# Design review of a minibinder against a Deinococcus phage head-tail adaptor

The starting design was a helical minibinder of 92 residues, modelled against a phage head-tail adaptor from Deinococcus.

Target sequence, possibly a single domain: MRLSPGMLTSTCQVLAQVKGPPDRLGQSVTTWQPQGQPVPCAAFPASERTLRRAGLLGVKVSKEVYLNGIDLNPARHRLVVDGVTYTVTDVQEWDGYTLAMVVSV

Starting binder: SEEEVERYLEFQLSFVRLAIRKKGPGSPEIQRQRRRLERQKRIKLAEYDREIRRLRRAGRRRRLRRAKRRVEEKFDRAIEKVAELVREARRQ

In silico complex, binder last:
Amino acid sequence: MRLSPGMLTSTCQVLAQVKGPPDRLGQSVTTWQPQGQPVPCAAFPASERTLRRAGLLGVKVSKEVYLNGIDLNPARHRLVVDGVTYTVTDVQEWDGYTLAMVVSV
Amino acid sequence: SEEEVERYLEFQLSFVRLAIRKKGPGSPEIQRQRRRLERQKRIKLAEYDREIRRLRRAGRRRRLRRAKRRVEEKFDRAIEKVAELVREARRQ
């Protein structure tokens, strides 16, 4: 079942991990840079079911973020929603949308 | 699948709770969400009915009818929950 675009009333900026050029000692600074334009999303407090699952798996989750058609990698992506930067701890693909489990940085 | 329906209904209820919190129980967004749930229920049940008609084996049809009833119950509980959330919010 697909999500109505009118229900995605927040916006999400995806950040990608980027390595800067190496310095004189061969070390690179890792930064988080915008990937693409902000996309529509809906963000909600993590459900009781989600919190229980996260507890059993030993991961932290505070919000569920619904997005259309975005390929997310928890190791390489962060999300900015309503001015708050989040680490992605799990990604689920559903029929026509992506659900990201996140926690604030 | 039934798991897809459950996730969709969780999303819809989360949206209603947020709309009540931010805009109040009288917000037109809530009535729009109730109508959307009713429409999606009809669409989803019609999909089950079409698939049941395609099946040749009675055992497969019976299993799909049971799945259809479970999905109908999930939609009905969600629609009632919307009404309950509105009533609770109006009492406060």
């Amino acid at each position: 079942m697909r999500l109505s675009p009118g229900m995605l009333t927040s916006t999400c900026q995806v950040l990608a991990q980027v390595k800067g050029p190496p310095d004189r000692l061969g070390q690179s600074v890792t930064t988080w840079q915008p990937q693409g334009q902000p996309v529509p999303c809906a963000a909600f407090p993590a459900s009781e079911r989600t919190l229980r699952r996260a507890g059993l798996l030993g991961v932290k989750v505070s919000k569920e973020v619904y997005l259309n058609g975005i390929d997310l990698n928890p190791a390489r992506h962060r999300l900015v929603v309503d001015g708050v930067t989040y680490t992605v701890t799990d990604v689920q693909e559903w029929d026509g949308y992506t659900l990201a489990m996140v926690v604030s940085v | 699948s039934e798991e897809e329906v459950e996730r969709y209904l969780e999303f819809q209820l989360s949206f209603v709770r947020l709309a009540i919190r931010k805009k109040g129980p009288g917000s037109p967004e809530i009535q729009r969400q109730r109508r959307r749930l009713e429409r999606q229920k009809r669409i989803k049940l019609a999909e089950y009915d079409r698939e049941i008609r395609r099946l040749r084996r009675a055992g497969r049809r019976r299993r799909l009818r049971r799945a259809k009833r479970r999905v109908e119950e999930k939609f009905d509980r969600a629609i009632e929950k919307v009404a309950e959330l509105v009533r609770e919010a109006r009492r406060q």

The binder's first helix supplied most of the interface. Its Glu3, Glu4 and Arg7 gathered around target Trp94, while its Glu6 and Glu10 formed salt bridges with target Arg49. Binder Phe11 lay against a largely hydrophobic target patch of Leu3, Met7, Phe44 and Tyr66. The second and third helices added contacts near the target's N terminus.

All structures and binding effects described here were computed, not measured in a laboratory.

## F15Y and L18Q

In the modelling, F15Y with L18Q appeared to boost binding, and both changes were carried forward. Binder Tyr15 kept the old ring's contacts with target Met7 and Phe44. Binder Gln18 stayed against Phe44 and added a hydrogen bond to the backbone of target Ala43, which a leucine side chain cannot make. That bond may have helped, though neither change was tested alone.

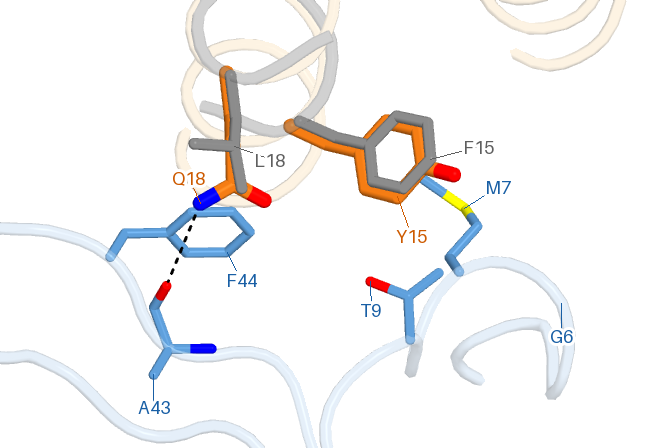
F15Y and L18Q, with old side chains gray, new ones orange, and target residues including Met7, Ala43 and Phe44 blue. The close-ups each come from a single predicted structure, whose polar contacts are dashed; a bond that most other predictions lack is treated as absent in the text.

## E4R and R7N

Computationally, the binder carrying E4R and R7N bound unfavorably compared with the running best and was dropped. Binder Arg4 paired with target Asp95 but lost glutamate's hydrogen bond to that residue's backbone. Binder Asn7 bonded to target Arg49 while giving up Glu64, Tyr66, Tyr97 and Leu99. The losses apparently outweighed the improved charge match.

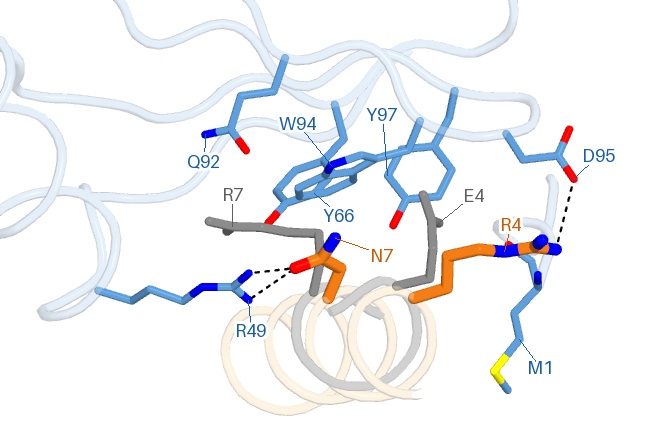
E4R and R7N with target Arg49, Tyr66, Trp94 and Asp95.

## E4S and E10Q

According to the prediction, the E4S and E10Q mutant bound about as well as the running best, which stayed in place. Binder Ser4 traded contacts with target Trp94 and Asp95 for a hydrogen bond to the Met1 backbone. Binder position 10 only grazed target Arg49 before and after, so neutralizing it probably cost little.

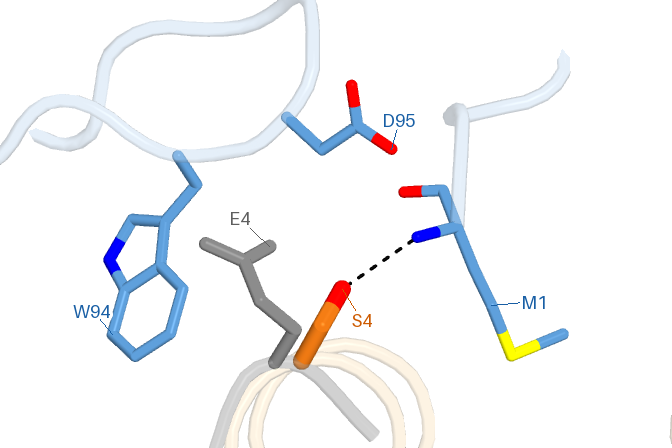
E4S beside target Met1, Trp94 and Asp95.

## E10D and Q12A

With E10D and Q12A, predicted binding improved, and this mutant became the running best. Although shorter than glutamate, binder Asp10 made a salt bridge with target Arg49, a plausible source of the gain. Binder Ala12 let go of target Met7, while binder Tyr8 and Phe11 picked up target Leu3 and Ala42, respectively.

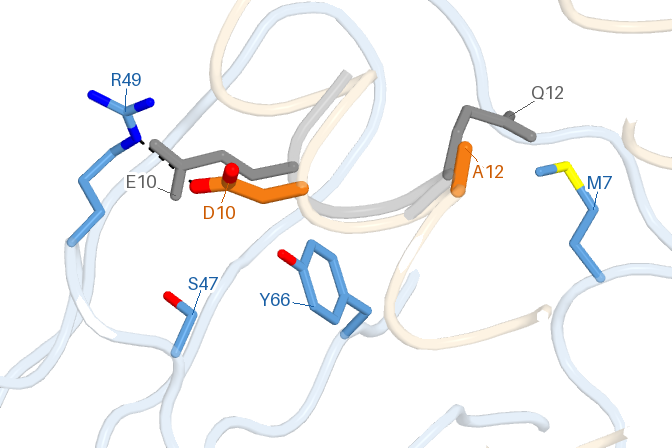
E10D and Q12A with target Met7, Ser47 and Arg49.

## K44T and R91A

K44T with R91A appeared neutral for modelled binding, and neither was kept. These binder positions, in the second and third helices, had no stable hold on the target to lose. Afterward, Thr44 merely brushed target Met1, and binder Phe75 lost its contact there.

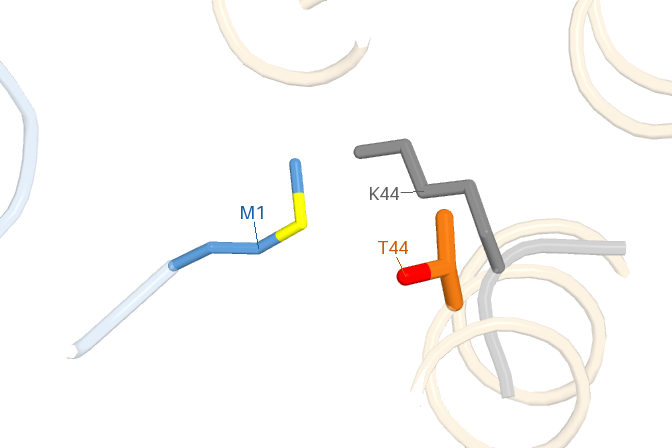
K44T near target Met1.

## E6D, R7S and Q33A

The mutant carrying E6D, R7S and Q33A was computed to bind more favorably than the running best and replaced it. Binder Asp6 preserved the salt bridge to target Arg49, and binder position 33 remained marginal. Binder Ser7 gave up arginine's broad packing but hydrogen-bonded to target Trp94 and Tyr97, and binder Glu4 gained contacts with Tyr97 and Met1. Removing a bulky positive side chain near Arg49 may have let the helix settle better.

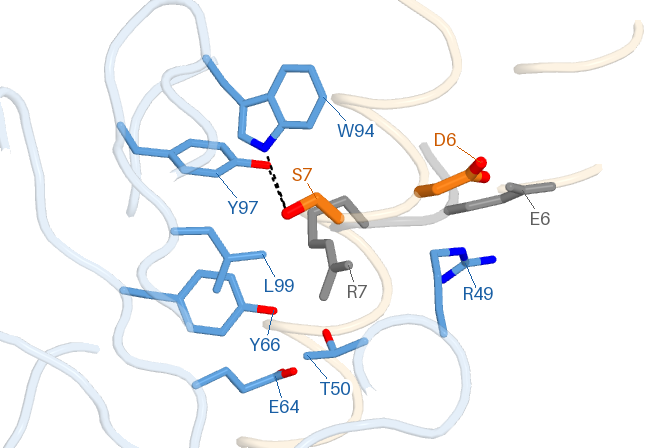
E6D and R7S with target Arg49, Trp94 and Tyr97.

## D6Y, F11I and A33I

The prediction had the D6Y, F11I and A33I mutant binding far worse than the running best, and it was discarded. It could not be placed reliably, leaving no new contacts to interpret. Losing the acid facing target Arg49, or the binder's central aromatic ring, could have been responsible.

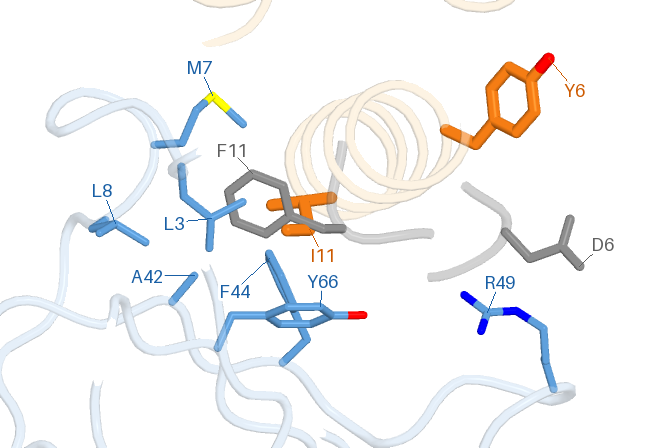
D6Y and F11I with target Met7, Phe44, Arg49 and Tyr66.

## E4S and K44E

Relative to the running best, computed binding deteriorated with E4S and K44E, so both were left behind. Binder Glu44 rested against target Met1, but binder Ser4 lost hydrogen bonds to the backbones of target Met1 and Asp95. Serine had been tolerated earlier, perhaps because Glu4 then did less at the interface.

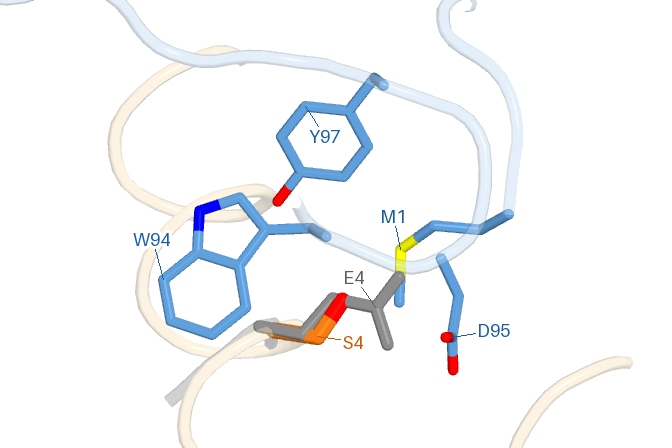
E4S with target Met1, Trp94, Asp95 and Tyr97.

## D10Y and F11Y

In the modelling, D10Y with F11Y appeared to compromise binding severely, and the pair was rejected. Binder Asp10 had paired with target Arg49, and binder Phe11 had filled the hydrophobic patch. Burying a hydroxyl there could be costly, but no dependable arrangement emerged to support that explanation.

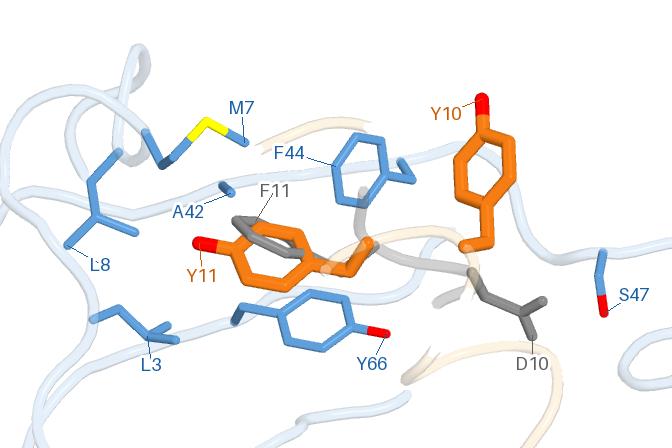
D10Y and F11Y with target Leu3, Phe44, Ser47 and Tyr66.

## S7I and Q40F

Computationally, the S7I and Q40F mutant bound less favorably than the running best and was set aside. Binder Ile7 lay against target Trp94, Tyr97 and Leu99, and binder Phe40 against target Met1. However, serine's hydrogen bonds vanished, as did those from binder Glu4 to target Asp95 and Tyr97. Extra hydrophobic contact seemingly did not compensate.

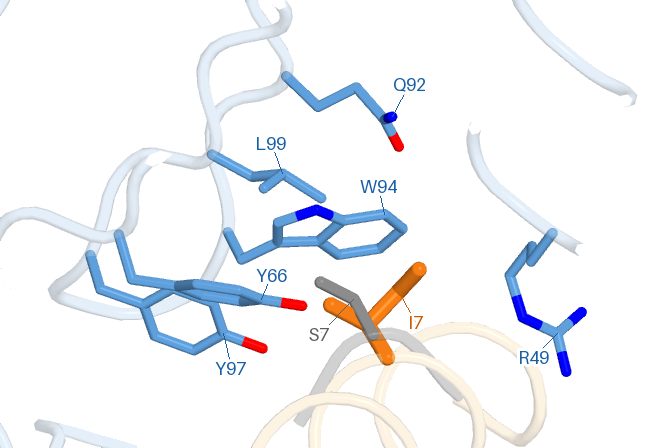
S7I beside target Trp94, Tyr97 and Leu99.

## S14A and D49E

The S14A and D49E mutant was predicted to bind much like the running best and was not adopted. Binder Ala14 touched target Phe44 as serine had, suggesting that the hydroxyl was dispensable. Binder position 49, in the second helix, made no lasting target contact with either acid.

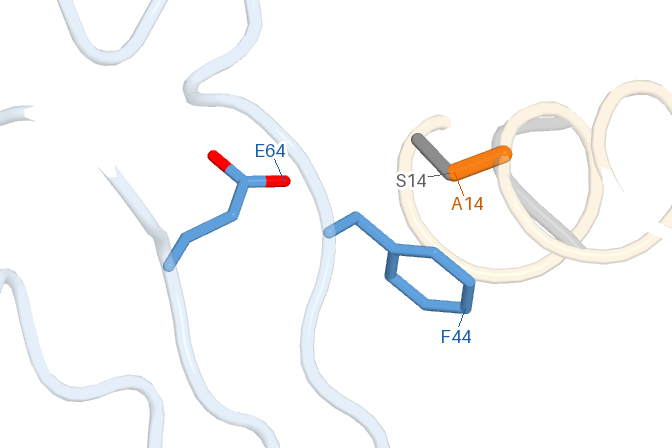
S14A with target Phe44 and Glu64.

## D6Q and D10Q

With D6Q and D10Q, predicted binding weakened, so the aspartates stayed. Binder Gln6 still touched target Arg49 and binder Gln10 met target Ser47, but both salt bridges were gone. Neutral amides appeared to be poor substitutes for this pair of acids.

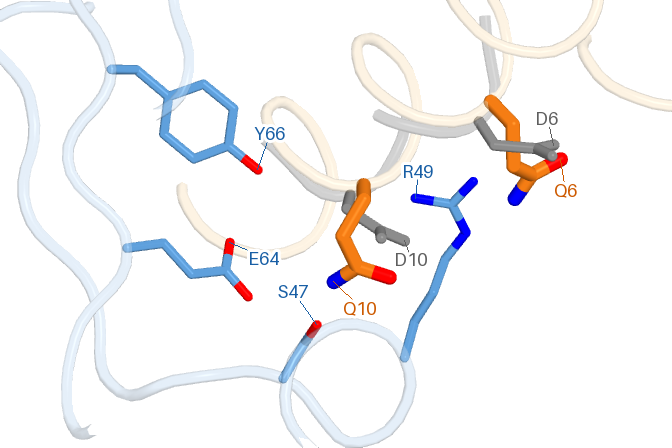
D6Q and D10Q with target Ser47 and Arg49.

## E4A and Y15F

E4A with Y15F appeared to impair modelled binding, and the running best stood. Binder Phe15 kept target Met7 and added Phe44, whereas binder Ala4 only skimmed the residues that glutamate had held. The lost hydrogen bonds and packing at position 4 seemed the likelier cause.

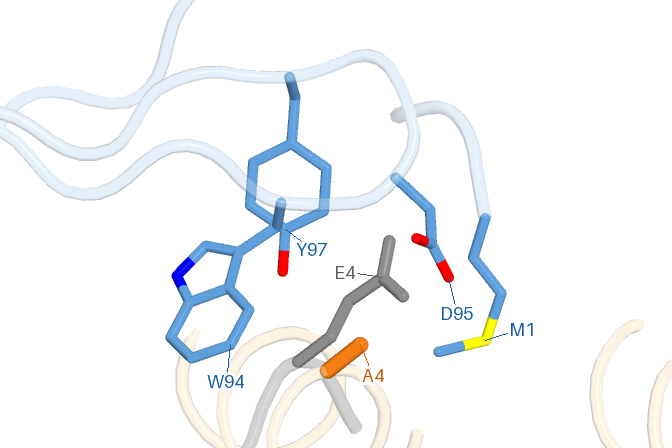
E4A with target Met1, Trp94, Asp95 and Tyr97.

## A12M, R66E and K81R

Computationally, the binder carrying A12M, R66E and K81R bound comparably to the running best and was not retained. Binder Met12 reached target Met7, which alanine had hardly touched, without evident benefit. The other two positions, in the third helix, remained outside the interface.

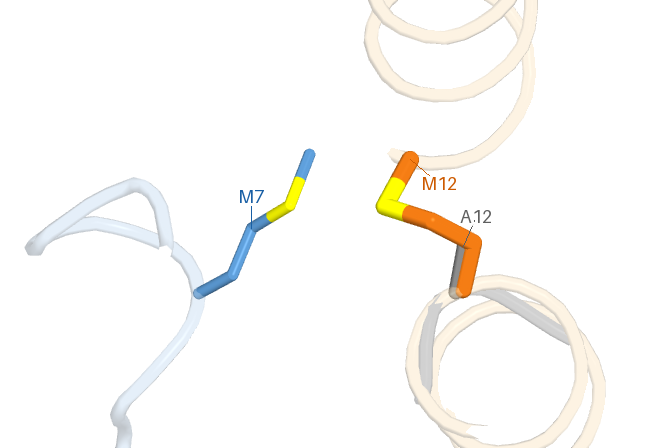
A12M beside target Met7.

## S7K and Y15V

According to the prediction, the S7K and Y15V mutant bound far worse than the running best, and it was dropped. Binder Lys7 lay against target Trp94 and Leu99 without serine's hydrogen bonds, and binder Glu4 lost its hold on target Tyr97. Binder Val15 touched target Phe44 instead of Met7. Both the disrupted polar network and the missing ring may have contributed.

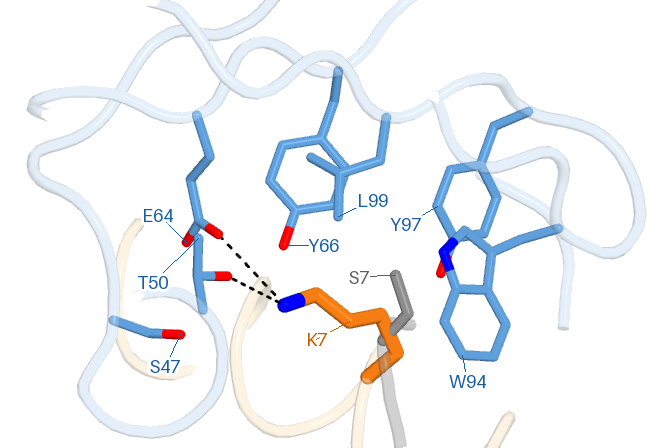
S7K with target Tyr66, Trp94, Tyr97 and Leu99.

## Y15F and R36I

Relative to the running best, computed binding improved with Y15F and R36I, and both were carried forward. Binder Phe15 kept its contact with target Met7. In the binder's second helix, Ile36 lost arginine's hydrogen bond to target Ser4 but still nestled against Ser4 and Met7. Less polar surroundings may suit that methionine, though the contacts alone did not explain the gain.

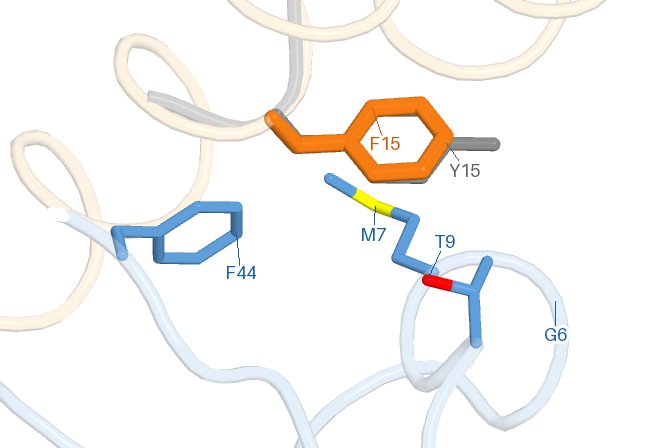
Y15F with target Gly6, Met7, Thr9 and Phe44.

## S7Y and Y8V

In the modelling, S7Y with Y8V appeared to weaken binding, and neither was kept. Binder Tyr7 packed widely and bonded to target Gln92 and Tyr66, but lacked serine's bonds to Trp94 and Tyr97. Binder Val8 lost target Leu3 and a backbone hydrogen bond to Tyr97, and binder Glu4 lost its bond to target Asp95. Either change could have been responsible.

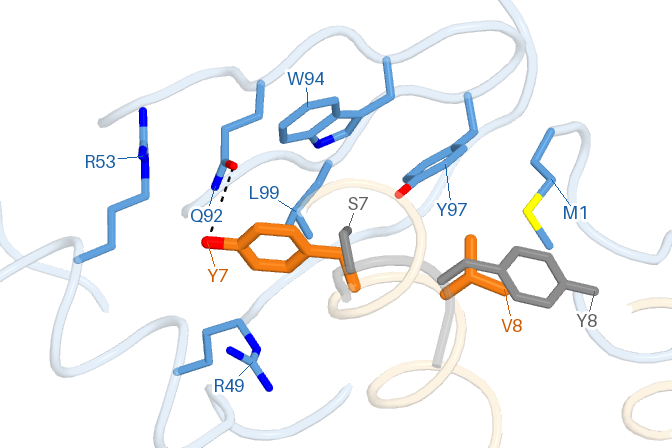
S7Y and Y8V with target Met1, Gln92, Trp94 and Tyr97.

## E4Q and A12K

The mutant carrying E4Q and A12K was computed to bind less favorably than the running best and was rejected. Binder Gln4 kept the hydrogen bond to target Asp95 but lost those to Met1 and Tyr97. Binder Lys12 reached target Met7 while binder Ile36 came away from it, so the lysine may have displaced useful packing.

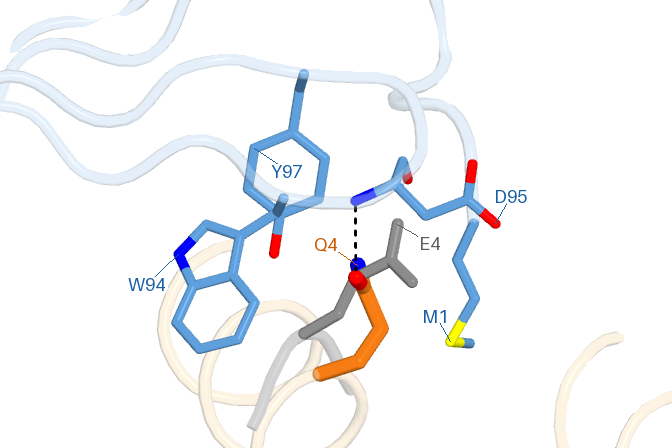
E4Q with target Met1, Trp94, Asp95 and Tyr97.

## The final design and what the target wants

The best design overall emerged from the Y15F and R36I mutant. It differed from the start by E6D, R7S, E10D, Q12A, L18Q, Q33A and R36I, with position 15 back at phenylalanine. It was predicted to bind far better than the start, through a confidently modelled interface.

Final binder: SEEEVDSYLDFALSFVRQAIRKKGPGSPEIQRARRILERQKRIKLAEYDREIRRLRRAGRRRRLRRAKRRVEEKFDRAIEKVAELVREARRQ

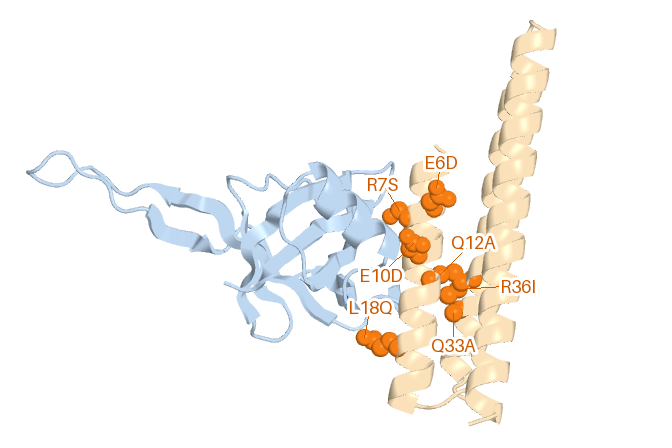
The final complex, with the target pale blue, the binder pale orange and side chains that differ from the start as orange spheres.

The predictions favored an interface carried by the binder's first helix, although changes always came in groups, so individual preferences remain inferences. At the helix's start, they favored glutamate at 4, serine at 7 and tyrosine at 8, together making hydrogen bonds around target Met1, Trp94, Asp95 and Tyr97. Aspartates at binder positions 6 and 10 complemented target Arg49. Binder Phe11 covered the hydrophobic patch, with an aromatic ring at 15 and isoleucine at 36 against target Met7, and binder Gln18 beside target Phe44. Alanine sufficed at binder positions 12, 14 and 33.

The predictions argued against replacing binder Ser7 with larger residues, disturbing Glu4 once its network had formed, or neutralizing both aspartates. Both mutants that replaced Phe11 fared far worse, but each also lost an acid facing target Arg49, so the cautious course is to preserve the ring and both charges.